Side-chain changes in a minibinder directed at a DUF3820 family protein

The target was a DUF3820 family protein from Chitinophagaceae.

Target sequence: MEFAQPDREIFQQLVTMKMPFGKYKDVLLCDLPVSYLEWFQRKGFPDGKLGMLLATVYEIKLNGLTGLLTPLKGK

Starting minibinder sequence: EEEEEEEEEEARRRWLGNFFGFVFEQIEDMRARGQRARVRRILRRLIRFLERLLRRTPRRFRRTRRFLRYLLEQLERMLEQLRNQ

Backbone model:
């Protein structure tokens, strides 16, 4: 199966959005330490878009997939 | 309520579709460059990633679960094709 041409703006937020609060405020979501993301996993990710992005970053880092984000960062 | 939940699940499915479209492009570029070991490793990791998402997705979100299973099938097919090369 082939997907429609991806809309890169939707998922580029992983490498452009910054944490809006907390210990790592203003750090890019993709740069957050795994230990910090594990804390959210245990306590519950925030509702809405931020929580979805944090959970995604966590799973990407946990599964060793961060190299897939490199082309987005170079843009 | 239920409508808001479905709208969020639709947005999640759309996000996943765009993300995996990008991922498949990267995988095809790596395959074209002969990076078979890297592609194999990435495919296995993506399968684990989707299996975790499927386990965490409530059964009432049938469209999301169906989409996740579909993605898993595509990744497994790609992994098998790489083995046969």
């Amino acid at each position: 199966m082939e997907f429609a041409q991806p809309d890169r703006e939707i998922f580029q937020q992983l490498v452009t959005m910054k944490m809006p609060f907390g210990k790592y405020k203003d750090v890019l979501l993709c740069d957050l330490p795994v230990s910090y993301l594990e804390w959210f996993q245990r306590k519950g990710f925030p509702d809405g878009k931020l929580g979805m992005l944090l959970a995604t970053v966590y799973e990407i880092k946990l599964n060793g997939l961060t190299g897939l984000l490199t082309p987005l960062k170079g843009k | 309520e239920e409508e808001e939940e479905e709208e969020e699940e639709e947005a999640r499915r759309r996000w996943l579709g765009n993300f995996f479209g990008f991922v498949f492009e990267q995988i095809e570029d790596m395959r074209a460059r002969g990076q078979r070991a890297r592609v194999r490793r990435i495919l296995r990791r993506l399968i684990r990633f989707l299996e975790r998402l499927l386990r965490r997705t409530p059964r009432r979100f049938r469209r999301t679960r169906r989409f996740l299973r579909y993605l898993l099938e595509q990744l497994e097919r790609m992994l098998e094709q790489l083995r046969n090369q």

All structures and effects on binding described here were computed by a predictive model, and none was measured in the laboratory.

Round 1 made the binder changes V23H and F24L in helix 1 and Q74E in helix 3. Val23 had rested against target Leu68 and Phe24 against target Phe3, while Gln74 had no stable partner. Against the starting design, the variant lost on predicted affinity and was discarded. It could not be placed reliably on the target. A polar histidine may have suited the nonpolar Leu68 poorly, although that change was not tested alone.

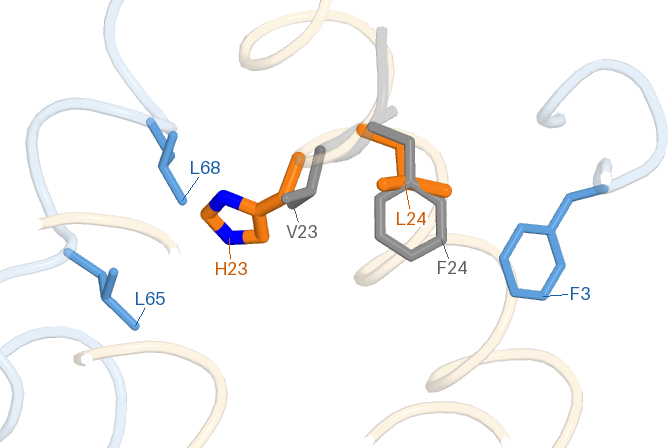
V23H and F24L overlaid on the earlier pose near target Phe3, Leu65 and Leu68, with old side chains gray, new ones orange and target residues blue. In every panel, a dashed line is a polar contact in that particular model; a bond that most other predictions lack is treated as absent in the text.

Round 2 introduced A11L, R14E and L16Y in helix 1. Of the original residues, only Arg14 had reached the target, grazing its Ile10. Relative to the starting design, predicted affinity was raised, and this variant became the best design so far. Leu11 now met target Lys49 and Met52, Glu14 lay against target Ile10, and Tyr16 contacted target Met52 and hydrogen-bonded to target Thr56. Fuller coverage of the hydrophobic surface around Met52 probably helped.

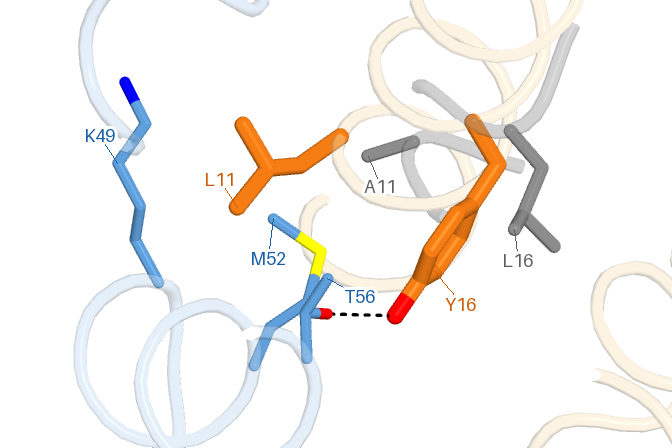
A11L and L16Y with target Lys49, Met52 and Thr56.

Round 3 combined F24L with F49M and R56N in helix 2. Phe24 by now had no regular contact, Phe49 lay across target Thr56, Glu59, Ile60, Asn63 and Leu65, and Arg56 touched target Tyr58 and formed a salt bridge with target Glu59. The binder was predicted to perform like the best design so far and was not kept. Leu24 reached target Phe3, Met49 retained target Glu59, Ile60 and Leu65, and Asn56 lost the salt bridge. Methionine, being long and nonpolar, seemed a workable substitute for the ring.

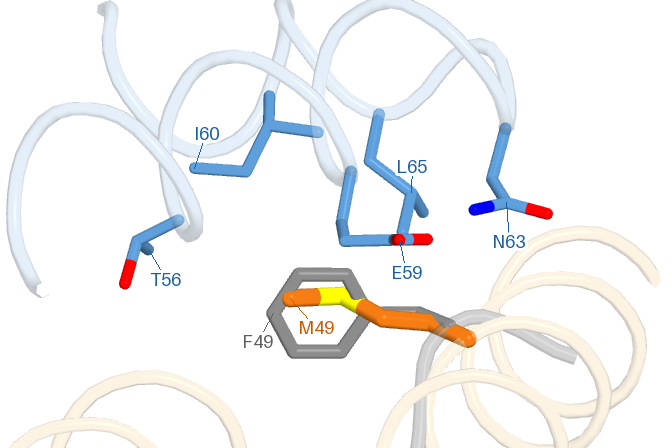
F49M with target Thr56, Glu59, Ile60, Asn63 and Leu65.

Round 4 tested F24V, Q26W and F49D. Gln26, in helix 1, had hydrogen-bonded to the backbone of target Leu68, Phe49 had covered the patch around target Ile60 and Leu65, and Phe24 had been free. The variant's modelled binding fell far below that of the best design so far, and no dependable bound arrangement emerged. Placing a charge on that largely nonpolar patch was probably costly, and the bulky tryptophan may have added to the cost.

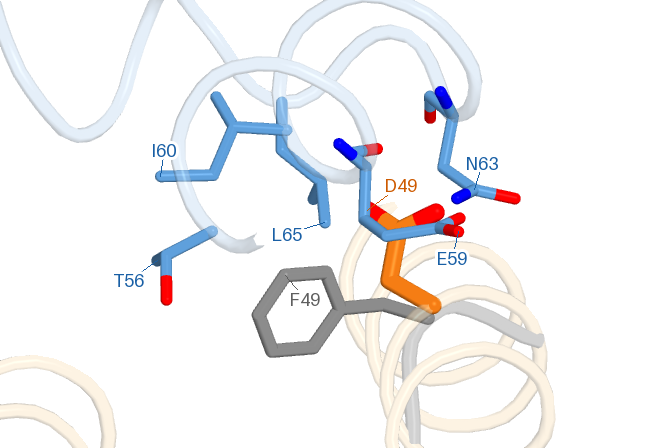
F49D overlaid on the earlier pose near target Glu59, Ile60 and Leu65.

Round 5 comprised Y16T, F24I and R52H. Tyr16 had engaged target Met52 and Thr56, Arg52 in helix 2 had formed a salt bridge with target Glu59, and Phe24 had lacked a partner. Against the best design so far, the variant lost heavily on predicted affinity. Its position on the target was uncertain. Histidine is shorter than arginine and mostly uncharged, so a broken salt bridge was a plausible cause, as was removal of the tyrosine ring.

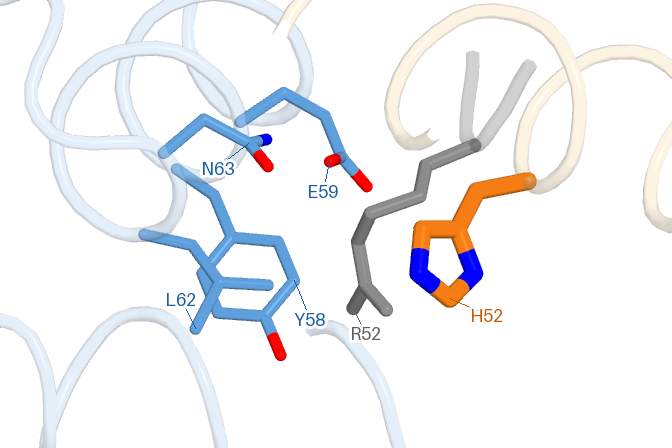
R52H with target Tyr58, Glu59, Leu62 and Asn63.

Round 6 brought F22Y and E25R in helix 1 together with R56K. Phe22 had sat among target Phe11, Pro71 and Leu72, Glu25 had brushed target Pro6, and Arg56 had paired with target Glu59. Predicted affinity was neither clearly raised nor lowered, and the changes were dropped. Tyr22 kept target Phe11 and Leu72 and hydrogen-bonded to the backbone of target Leu68, while Arg25 leaned on target Pro6. Lys56 preserved the salt bridge and hydrogen-bonded to target Gln41. Conserving both the ring and the positive charge may explain the similar result.

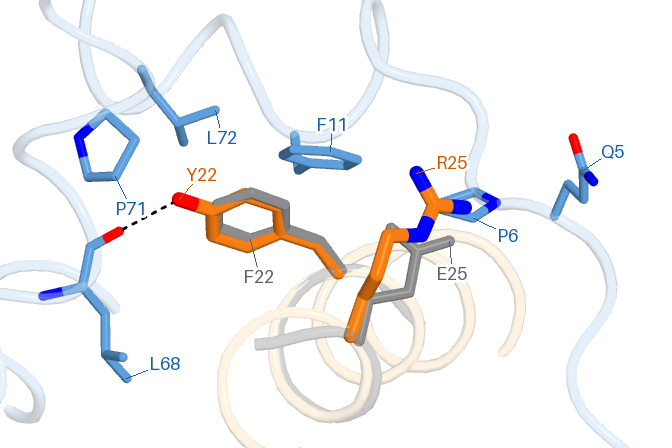
F22Y and E25R with target Pro6, Phe11, Leu68, Pro71 and Leu72.

Round 7 paired W15V with F24L. Trp15, in helix 1, had spanned target Ile10, Phe11, Leu14, Met52, Leu53 and Thr56 and hydrogen-bonded to the Ile10 backbone, whereas Phe24 had made no lasting contact. In the prediction, the binder outperformed the best design so far, and both changes were carried forward. Val15 touched only target Ile10 and Met52, and Leu24 remained free. Elsewhere, binder Phe19, Leu53 and Arg56 gained target Ile60, Glu59 and Ala55, respectively, although binder Tyr16 lost its hydrogen bond. The smaller valine may have let both helices settle more favorably.

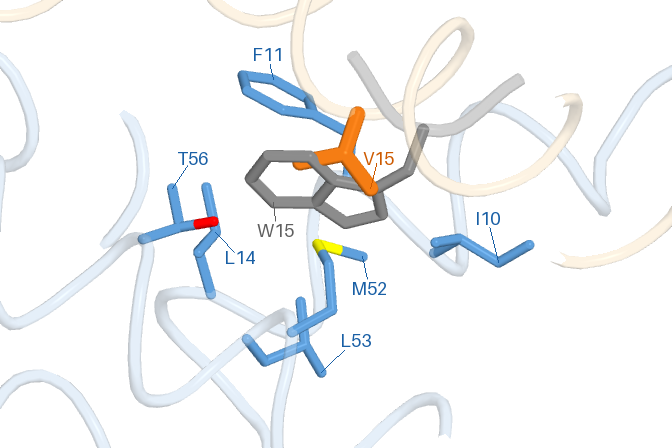
W15V with target Ile10, Phe11, Leu14, Met52, Leu53 and Thr56.

Round 8 made I42T and F49A in helix 2. Ile42 had contacted target Leu68, and Phe49 target Glu59, Ile60, Asn63 and Leu65. The variant's computed binding fell short of that of the best design so far. Thr42 still met target Leu68, but Ala49 kept only target Asn63, and the binder shifted, taking its Val15 away from target Ile10. Alanine was probably too small to hold helix 2 in place.

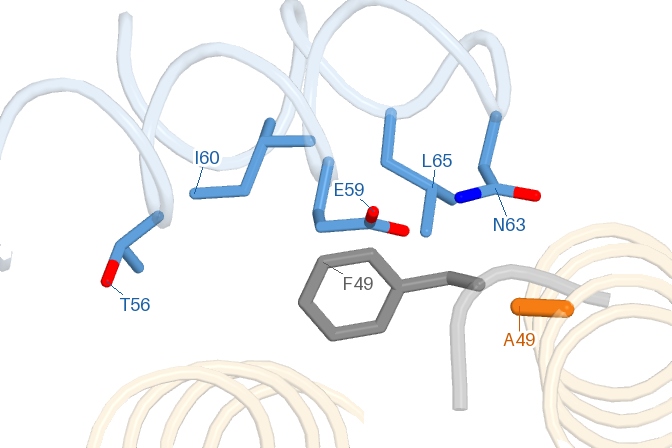
F49A with target Glu59, Ile60, Asn63 and Leu65.

Round 9 introduced E8V, F22G and F49K. Glu8, in helix 1, had hydrogen-bonded to the backbone of target Gly48, Phe22 had contacted target Phe11, Pro71 and Leu72, and Phe49 had occupied its usual patch. Against the best design so far, the variant lost by a wide margin on predicted affinity, and no reliable complex was obtained. Removing both rings likely stripped away much hydrophobic contact, and glycine may also have destabilized helix 1.

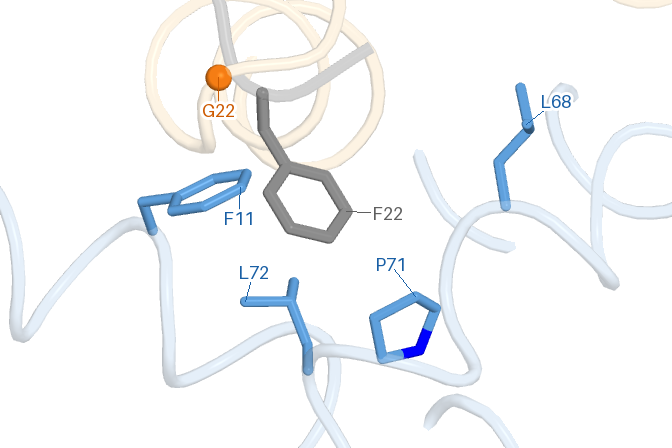
F22G overlaid on the earlier pose near target Phe11, Leu68, Pro71 and Leu72.

Round 10 tested L46F and R48L in helix 2. Leu46 had rested on target Leu65, and Arg48 had only skimmed target Asn63. Relative to the best design so far, predicted affinity was greatly lowered. The binding geometry was unresolved, so contacts offered no explanation. Phenylalanine may have been too bulky for the space beside target Leu65, though the loss of Arg48 could also have mattered.

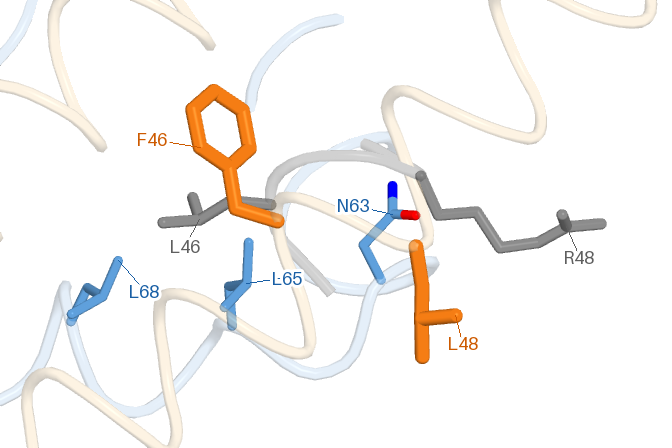
L46F and R48L with target Asn63, Leu65 and Leu68.

Round 11 combined R48M and F49G. Arg48 had lain just within reach of target Asn63, which Phe49 had contacted along with target Glu59, Ile60 and Leu65. The binder was predicted to underperform the best design so far severely. Met48 found no partner, Gly49 scarcely reached target Asn63, and the binder moved, with contact changes resembling those in round 8. This again suggested that position 49 needed a sizeable side chain as an anchor.

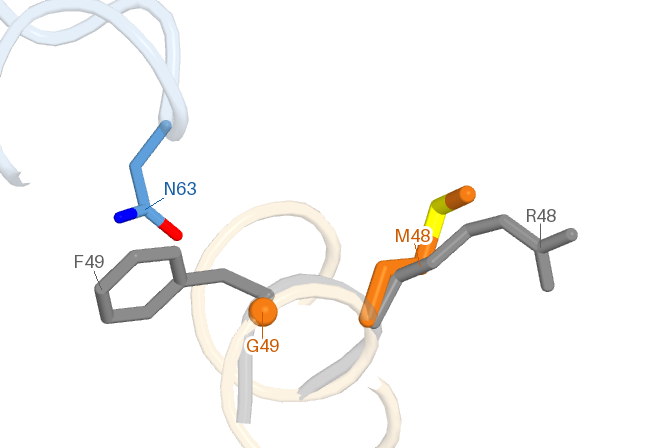
F49G and R48M near target Asn63, with the earlier binder overlaid on the new pose.

Round 12 comprised E14K, Q26A and R56N. Glu14 had lightly touched target Asp7 and Ile10, Gln26 had bonded to the backbone of target Leu68, and Arg56 had engaged target Gln41, Ala55 and Glu59. The variant's modelled binding was far weaker than that of the best design so far. Lys14 gained a salt bridge with target Asp7, Ala26 lost contact, and Asn56 made only a hydrogen bond to target Glu59. Since R56N had been tolerated in round 3, the loss of Gln26 was a reasonable suspect, although Arg56 had acquired new contacts in the meantime.

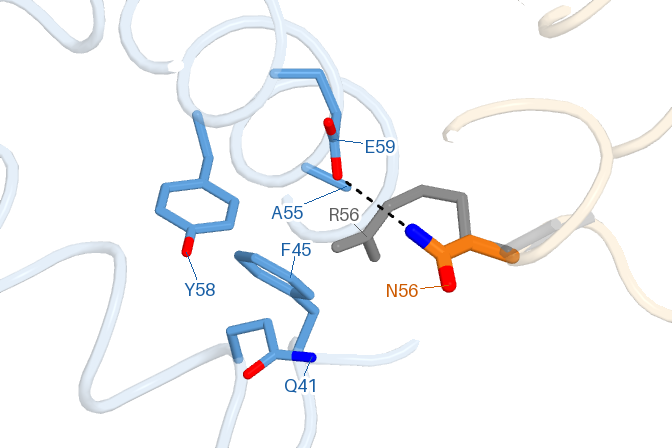
R56N with target Gln41, Ala55, Tyr58 and Glu59.

Round 13 made L11R, L53V and R56W. Leu11 had contacted target Ile10, Lys49 and Met52, while Leu53 and Arg56 had converged from helix 2 on target Glu59. Against the best design so far, the variant lost substantially on predicted affinity. Arg11 retained only target Lys49, a like charge. Val53 and Trp56 still met target Glu59, the latter with a hydrogen bond, but the salt bridge and the bond to target Gln41 were gone. Poorer charge matching and reduced nonpolar contact probably both contributed.

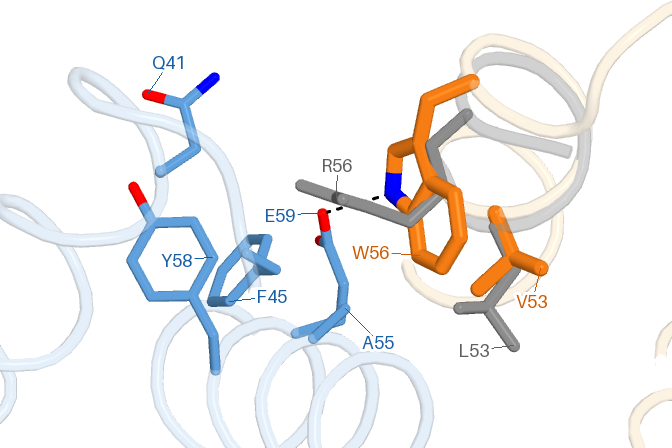
R56W and L53V with target Gln41, Ala55, Tyr58 and Glu59.

Round 14 introduced E8S, N18E and G21S in helix 1. Glu8 had bonded to the backbone of target Gly48, Asn18 had touched target Phe11, and Gly21 had been unengaged. Predicted affinity was raised, and the variant became the best design so far. Neither serine held a target contact, whereas Glu18 kept target Phe11 and added target Arg8. Charge attraction may have helped, although no salt bridge was seen, and replacing glycine may have steadied the helix.

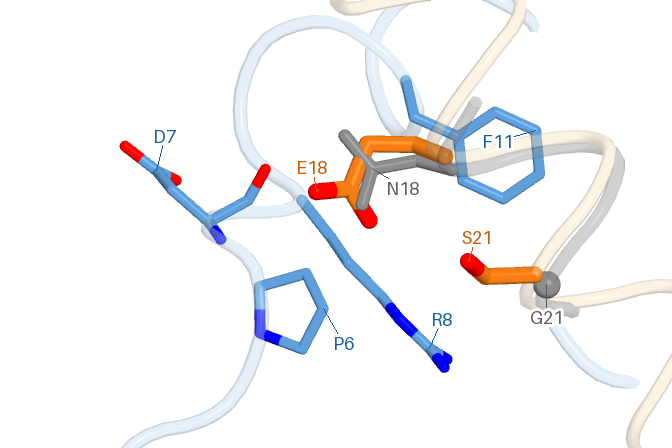
N18E and G21S with target Pro6, Asp7, Arg8 and Phe11.

Round 15 paired L50F in helix 2 with E73R in helix 3. Neither original residue had consistently touched the target. The binder was computed to outperform the best design so far, and both changes were kept. The new residues also stayed off the interface, while binder Arg48 gained a hydrogen bond to target Asn63. The contacts explained little, and any benefit was presumably indirect, perhaps through packing between the binder's helices.

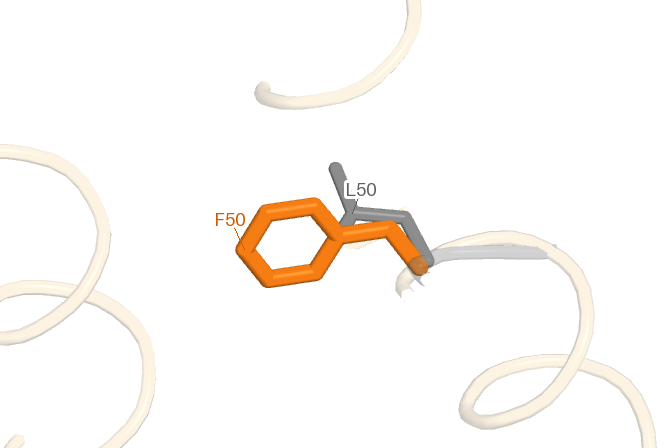
L50F, with no target residue near enough to be drawn.

Round 16 tested R12S in helix 1 and R38Q in helix 2. Arg12 had lain against target Met52, and Arg38 had lacked a stable partner. The variant's predicted binding trailed that of the best design so far, and it was set aside. Ser12 hardly reached target Met52 and binder Gln26 lost its backbone hydrogen bond, although binder Glu25 gained a salt bridge with target Arg8. The long aliphatic stem of Arg12 had probably given the methionine useful cover.

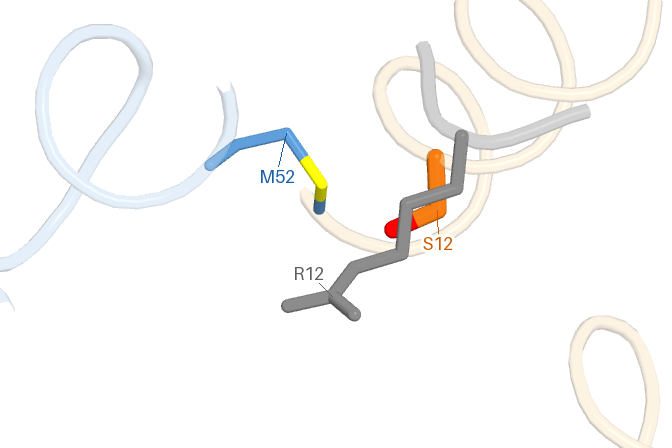
R12S with target Met52.

The best design overall came from round 15 and was predicted to bind far better than the starting design. It carried E8S, A11L, R14E, W15V, L16Y, N18E, G21S, F24L, L50F and E73R.

Final sequence: EEEEEEESEELRREVYGEFFSFVLEQIEDMRARGQRARVRRILRRLIRFFERLLRRTPRRFRRTRRFLRYLLRQLERMLEQLRNQ

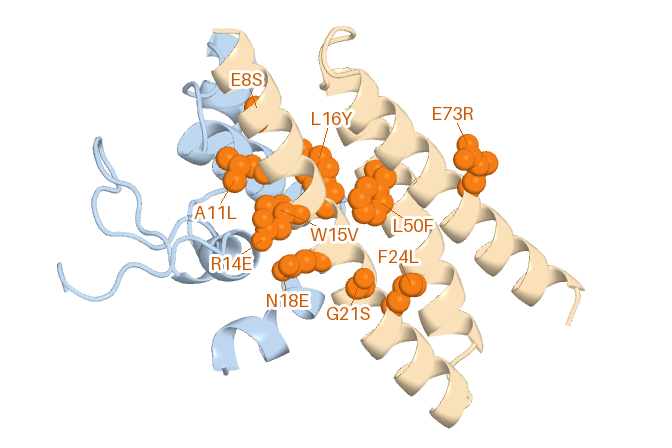
The final complex, with the target pale blue, the binder pale orange and side chains that differ from the start as orange spheres.

The predictions favored a hydrophobic face formed by binder helices 1 and 2, although individual roles remained inferences because changes always came in groups. On helix 1, moderate nonpolar side chains at 11 and 15 and a long one at 12 suited the surface formed by target Ile10, Leu14 and Met52. Aromatic rings at 19 and 22 covered target Phe11 and its surroundings. On helix 2, position 49 called for a large nonpolar residue, phenylalanine or possibly methionine, over target Ile60 and Leu65. Aliphatic residues at binder positions 23, 42 and 46 completed the face against target Leu65 and Leu68.

Around this core, the predictions favored positive charges at binder positions 52 and 56 facing target Glu59, and hydrogen bonds from binder Gln26, Arg45 and Arg48 to the target's Leu68 backbone, Gly64 backbone and Asn63, respectively. They disfavored variants with small or charged residues at 49, glycine at 22, histidine at 23 or 52, arginine at 11, or a replacement for Gln26. Added bulk was no sure benefit, since designs with tryptophan at 15 or phenylalanine at 46 were predicted to bind less well than their counterparts with valine or leucine.